# Substitutions in a nanobody against a VRR-NUC domain-containing protein

Our target is a VRR-NUC domain-containing protein: MKDKTDVKEKVNLKEKAVENKIKKWLKDKGYWFFKVHGSIFQPAGIPDILACVNGKFVAIEVKRTKGGVVSPLQKAQIQKIKENGGIAGVASTMDEFLEILKEGKLL

We start from this nanobody, numbered sequentially: QVQLQESGGGLVQPGGSLRLSCAASGSISSNNFRGWYRQAPGKQREPVAISLLPGLELYAEPVKGRFTISRDNAQNKVYLQMNSLKPEDTAVYYCWLLNLRTNRESWGQGTQVTVSS

A model of the two together, with the target as the first chain:
């Protein structure tokens, strides 16, 4: 019944839905955020969503599926952010995003 | 409320340099994101350089290697060193500050940079 086009659309809708849920949550709380668009910034590997939550810098890479590949550049940027007092991680669901914030003691 | 005032803009020849300065009316400790945006005629305002943390600076692709953002917390200032300027860098440059504690953005009034023969 479903072809490859239908599967791709559902995966894309799921990723966009997670990103939209994160943005809505940030917006409803009144937190500043910025969606990184394409490759307009250097260095490479900067997470997709940059935010300010309860006085902390938060950077979230959104992946389509759990266990999605995190490039070496993405790993390096996440680690650098953590070493400098920020909160960073990879999320493929709203629950994973919230767990990142909880681990950073922002919830 | 933090008020921001830019200075250092002007007319410069291609290949030249300018240093923009942004003075803030209050403490801009390490809890503030800092940046520079620009707006060319007929275009939307776009980010140029953003310092998220000391040692974590983001640059727009067209300015990488030519522009450097820096901070001076003791003097409550943010700088943009602009080298190897090109005509396409012509724009009004705005200082931007995000207070992490309050989540409030502050914008300067802008300073004109014109790169022309």
């Amino acid at each position: 019944m479903k072809d490859k086009t239908d599967v791709k659309e559902k995966v894309n809708l799921k990723e966009k839905a997670v990103e939209n849920k994160i943005k809505k949550w940030l917006k409803d709380k009144g937190y500043w955020f910025f969606k990184v668009h394409g490759s307009i910034f250097q260095p490479a590997g900067i997470p997709d969503i940059l935010a300010c939550v309860n006085g902390k810098f938060v950077a979230i890479e959104v992946k389509r599926t759990k266990g999605g590949v995190v490039s070496p550049l993405q790993k390096a940027q996440i680690q650098k952010i953590k070493e400098n007092g920020g909160i960073a991680g990879v999320a493929s669901t709203m629950d994973e995003f919230l767990e990142i914030l909880k681990e950073g003691k922002l919830l | 409320q933090v008020q921001l005032q830019e200075s250092g803009g002007g007319l410069v020849q291609p290949g030249g340099s300018l240093r923009l300065s942004c003075a803030a009316s209050g403490s801009i400790s390490s809890n503030n994101f800092r940046g520079w945006y620009r707006q060319a005629p007929g275009k939307q305002r776009e980010p140029v350089a953003i310092s998220l943390l000391p040692g974590l600076e983001l640059y727009a692709e067209p300015v990488k290697g030519r522009f450097t953002i820096s901070r001076d917390n003791a003097q409550n200032k943010v700088y943009l060193q602009m080298n190897s300027l090109k005509p396409e860098d012509t724009a009004v440059y705005y200082c931007w500050l995000l207070n992490l504690r309050t989540n409030r953005e502050s914008w300067g009034q802008g300073t004109q940079v014109t790169v022309s023969s």

All structures and binding changes here come from a model's assessment of each variant's interface, not from measurement.

## Trial 1: Y to R at position 59, L to V at 98, N to S at 103, E to I at 105

This variant is predicted to bind better and becomes the parent sequence. I105 gives up a hydrogen bond to target W32 but still lies against it, joined by S103, so less charge beside that ring may help. V98 lets go of target C52, and R59 keeps the backbone hydrogen bond to target Q42. We cannot credit any one substitution.

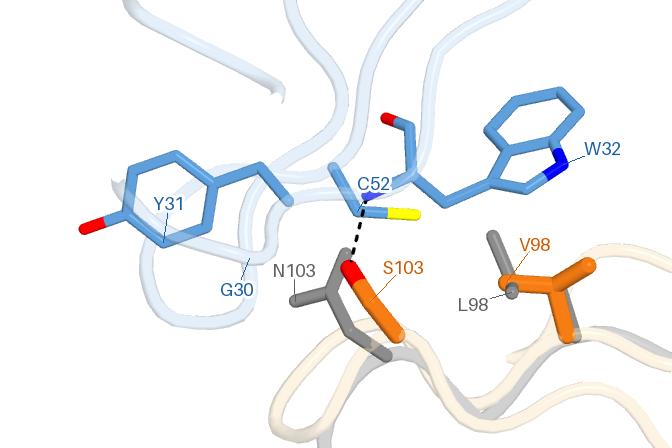
N to S at position 103 and L to V at 98 near target W32 and C52, with old side chains gray, new ones orange and the target blue. Here and below, any dashes link polar atoms that lie close in one sampled model; a bond that most other predictions lack is treated as absent in the text.

## Trial 2: N to E at position 31, N to T at 32, F to P at 33, L to A at 100

Predicted binding is better again, and we carry all four forward. P33 meets target W32, C52 and F57 as phenylalanine did, while E31 and T32 only graze the surface. A100 loses a backbone hydrogen bond to target G55, but I50 and V98 gain contacts with target F41 and C52. Perhaps smaller side chains let the loops settle.

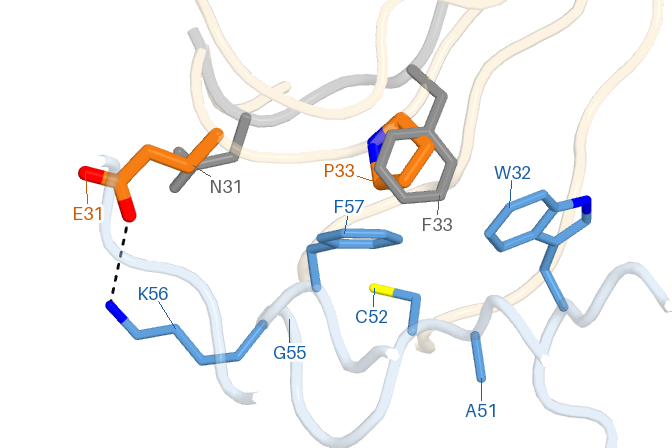
F to P at position 33 and N to E at 31, near target W32, K56 and F57.

## Trial 3: L to V at position 52, W to F at 96

The pair is predicted to bind worse, so we drop it. V52 keeps target F57 but loses target L50, and F96 scarcely reaches target W32. Both side chains may be too small.

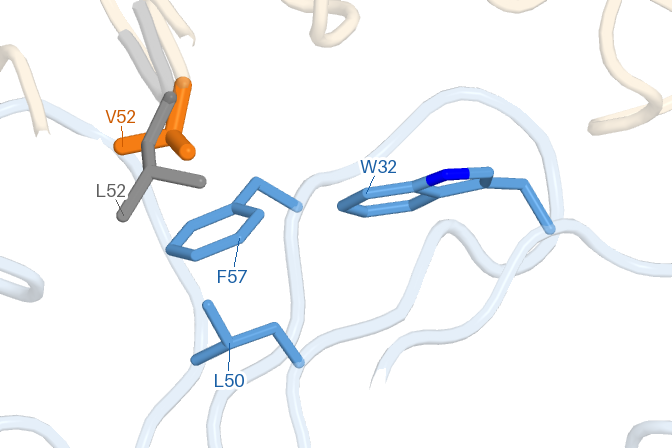
L to V at position 52, near target L50 and F57.

## Trial 4: T to E at position 32, L to I at 52, T to I at 102, R to K at 104

Here predicted binding is far worse. I52 keeps leucine's partners, but E32, I102 and K104 find no stable contact, and S103 loses its backbone pairing with target W32. The parent sequence stays.

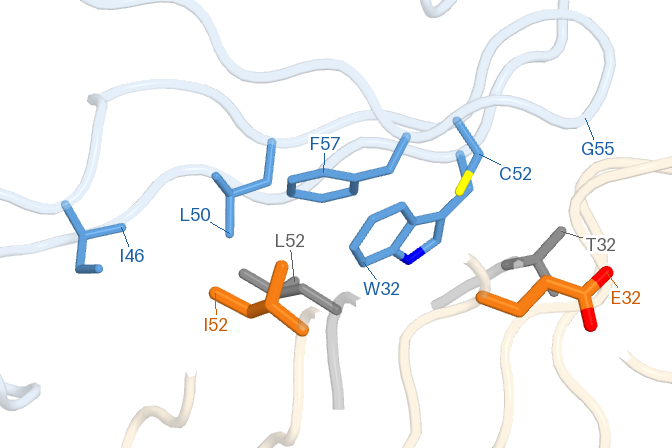
L to I at position 52 and T to E at 32, near target L50, C52 and F57.

## Trial 5: L to I at position 53, I to E at 105

This variant is predicted to bind worse and is set aside. I53 trades target N84 for I81, and the restored E105 only brushes target W32. That fits a preference for nonpolar company around the ring, though either substitution could be responsible.

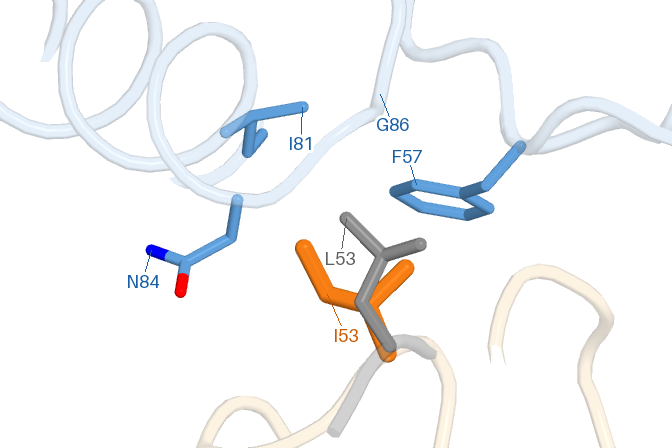
L to I at position 53, near target F57, I81 and N84.

## Trial 6: L to M at position 56, T to S at 102

Predicted binding is about the same, so we keep the parent sequence. M56 retains target K80 and I81 and adds target N84, while position 102 remains peripheral.

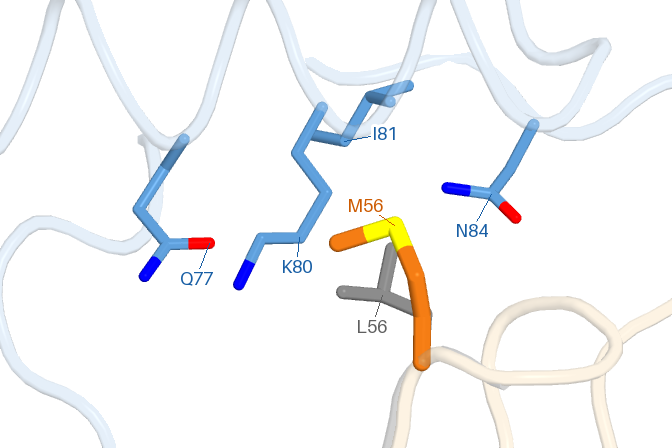
L to M at position 56, near target K80, I81 and N84.

## Trial 7: P to M at position 33, R to N at 59, S to L at 103, R to Q at 104

These are predicted to make binding far worse, and we discard them. The model cannot place the nanobody reliably, leaving no new contacts to read. In the parent sequence, S103 hydrogen-bonds to the backbone of target N54 and G55, which leucine's side chain cannot do.

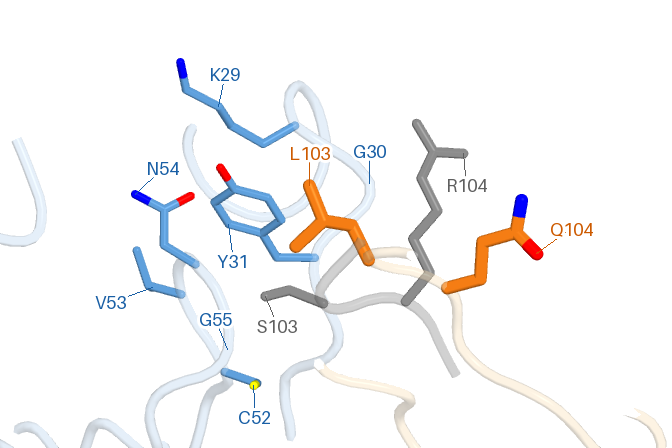
S to L at position 103 and R to Q at 104, overlaid on the earlier pose near target G30, Y31 and N54.

## Trial 8: G to L at position 55, E to R at 57

Predicted binding is essentially unchanged, and the parent sequence stands. Both positions only skim the target before and after, which may explain why added bulk and a reversed charge are tolerated.

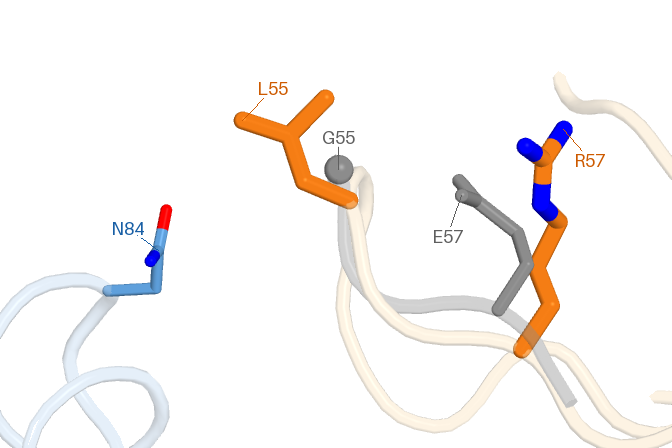
E to R at position 57 and G to L at 55, with target N84.

## Trial 9: L to P at position 58, I to V at 105

The model predicts far worse binding, so neither stays. The contacts don't explain it: P58 still meets target F41 and I46, and V105 target W32. Proline might strain the backbone beside binder R59.

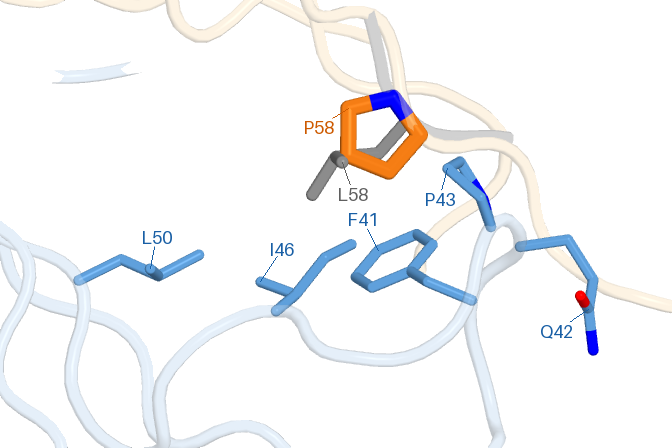
L to P at position 58, near target F41, Q42 and I46.

## Trial 10: P to V at position 33, L to D at 56, A to Y at 100, S to W at 103

This set is predicted to bind far worse and is dropped. No dependable complex emerges, so we can only suspect crowding at position 103, or the cost of a charge where leucine met target I81.

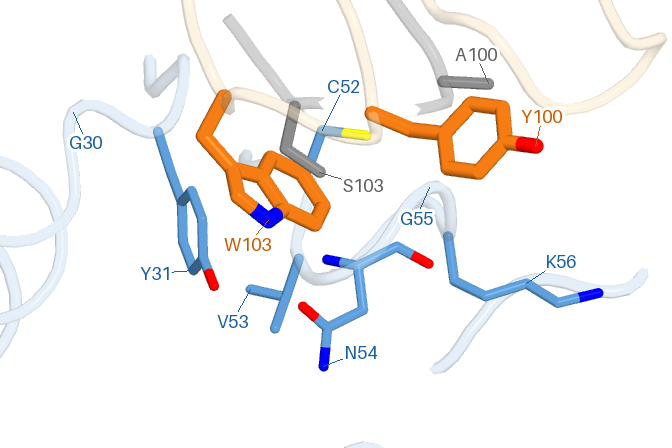
S to W at position 103 and A to Y at 100, overlaid on the earlier pose near target Y31, N54 and G55.

## Trial 11: A to L at position 100, S to W at 103

Again predicted binding is far worse, and we keep neither. L100 stays marginal. W103 preserves the backbone pairing with target W32 but loses serine's hydrogen bonds to target N54 and G55, suggesting that the small hydroxyl matters.

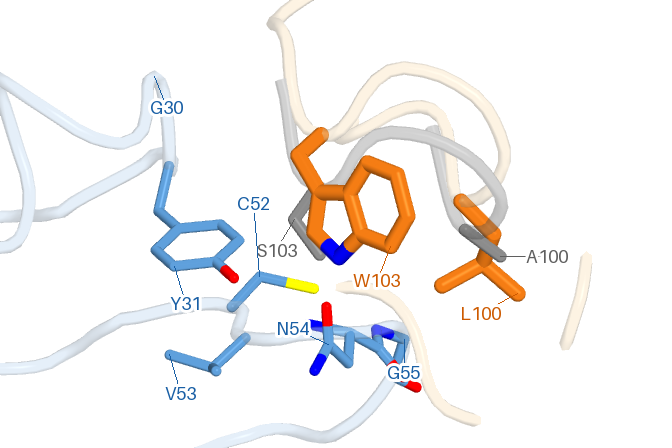
S to W at position 103 and A to L at 100, near target Y31, N54 and G55.

## Trial 12: T to L at position 32, I to V at 50, E to T at 57, V to M at 98

The variant is predicted to bind far worse and goes no further. L32 gains packing, but V50 loses target F41, and binder E61 loses its backbone hydrogen bond to target I40. Those losses may outweigh the gain.

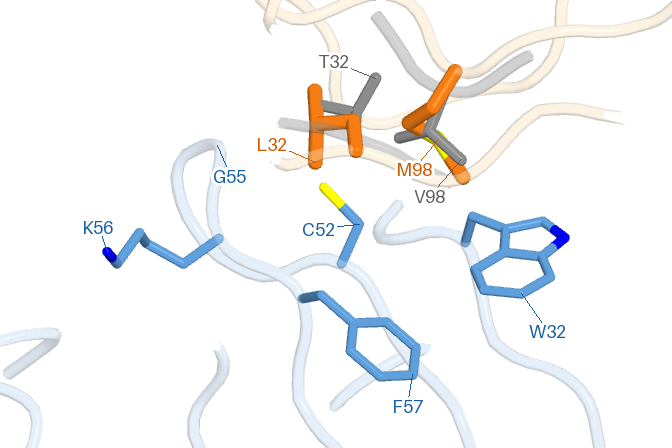
T to L at position 32 and V to M at 98, near target W32, C52 and K56.

## Trial 13: L to Y at position 56, N to G at 99

This pair is predicted to bind better, giving us a new parent sequence. Y56 keeps target K80 and I81 and adds packing and a hydrogen bond with target Q77. A ring tipped with a hydroxyl plausibly suits this partly polar helix. Position 99 has no lasting contact either way, though glycine could help by reshaping its loop.

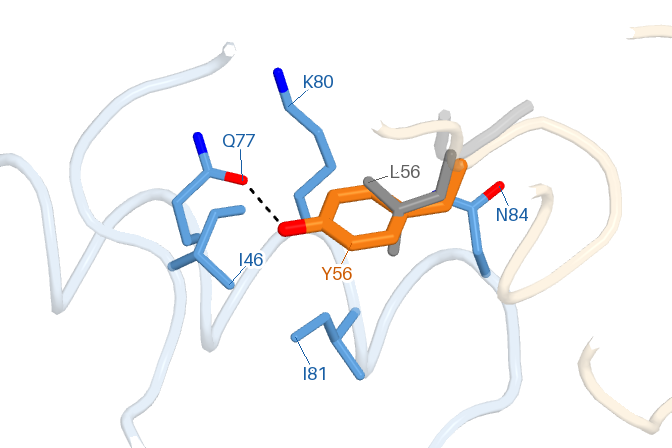
L to Y at position 56, near target Q77, K80 and I81.

## Trial 14: L to F at position 52, L to V at 53, R to T at 59, S to K at 103

Predicted binding is far worse, so the parent sequence stands. The nanobody's placement is too uncertain to interpret, but both leucines against target F57 are gone, as is the hydrogen-bonding serine.

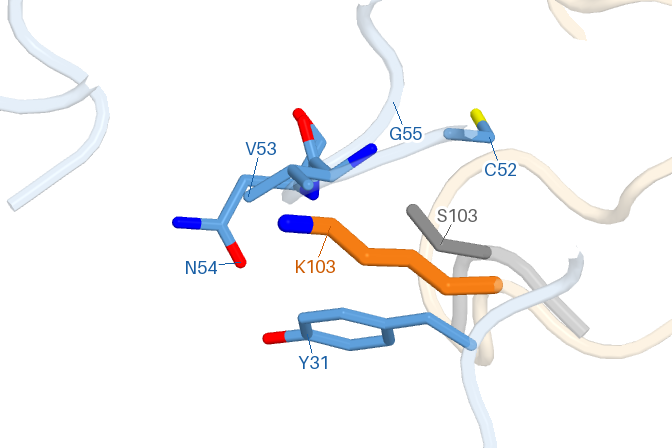
S to K at position 103, overlaid on the earlier pose near target Y31, N54 and G55.

## Trial 15: L to F at position 52, G to T at 55

These two are predicted to bind far worse, and we leave them behind. F52 keeps target W32, L50 and F57, and T55 even adds a hydrogen bond to target N84. The contacts offer little explanation, although phenylalanine may fit poorly.

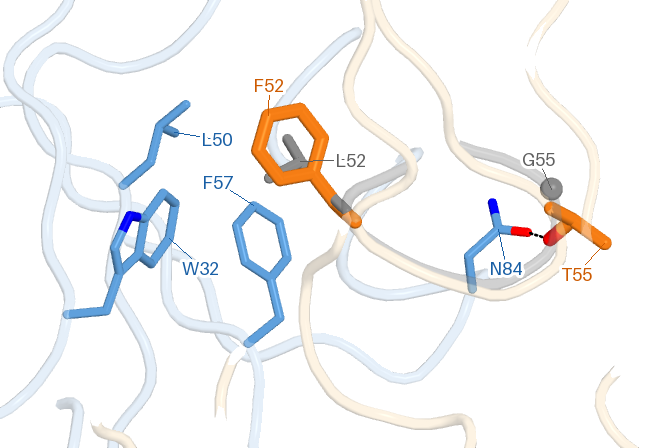
L to F at position 52 and G to T at 55, near target W32, F57 and N84.

## Trial 16: I to P at position 50, L to F at 53, Y to F at 56, R to T at 59

We get far worse predicted binding and keep none. All four positions lose their partners, including target F41, F57, Q77 and Q42. This suggests that much of the binder's CDR2 loop disengages, so we cannot blame the missing tyrosine hydroxyl alone.

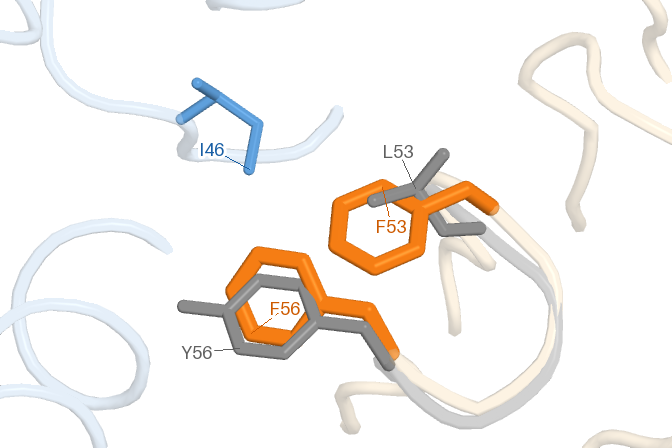
L to F at position 53 and Y to F at 56, with target I46 and the old binder overlaid on the new pose.

## Trial 17: T to P at position 32, L to V at 52, L to V at 58, S to D at 103

This variant is also predicted to bind far worse and is dropped. Without a trustworthy structure, we can only infer that the valines leave gaps, or that aspartate sits badly against the target backbone that serine engaged.

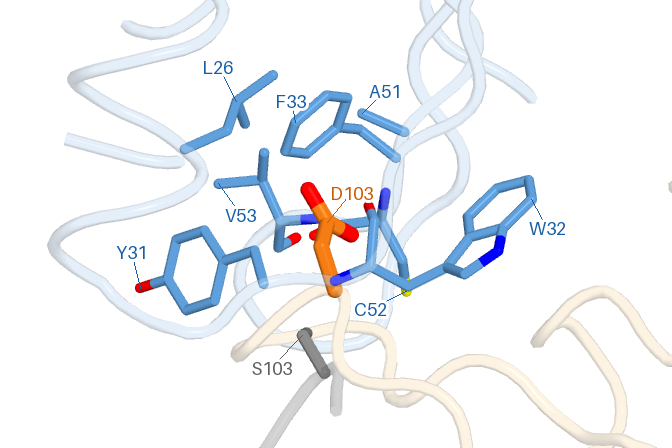
S to D at position 103, overlaid on the earlier pose near target Y31, W32 and C52.

## What this target wants from a binder

The best design combines trials 1, 2 and 13 and is predicted to bind far better than the start: QVQLQESGGGLVQPGGSLRLSCAASGSISSETPRGWYRQAPGKQREPVAISLLPGYELRAEPVKGRFTISRDNAQNKVYLQMNSLKPEDTAVYYCWLVGARTSRISWGQGTQVTVSS

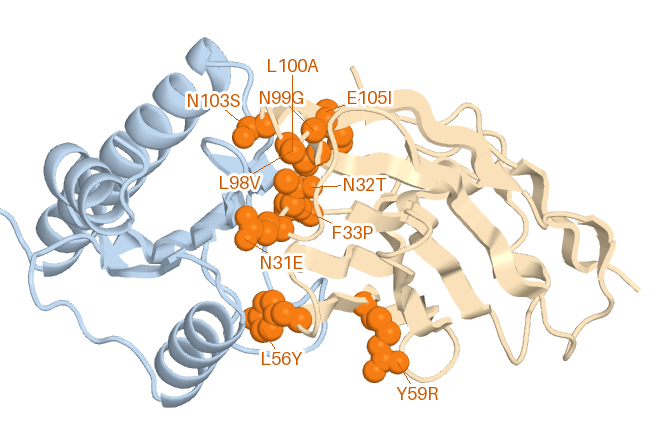
The final complex, with the target pale blue, the binder pale orange and substituted side chains as orange spheres.

The predictions favor nonpolar cover for target W32, C52 and F57, supplied by binder P33, L52, L53, W96, V98 and I105. Binder P47, I50 and L58 surround target F41, while R59 and E61 pair through their backbones with target Q42 and I40. They also favor a small hydrogen-bonding serine at position 103 and, alongside G99, tyrosine at 56 against the target helix.

They argue against bulk or charge at 103, replacing leucine at 52, and proline at 50 or 58. Since every trial combines substitutions, these preferences remain inferences.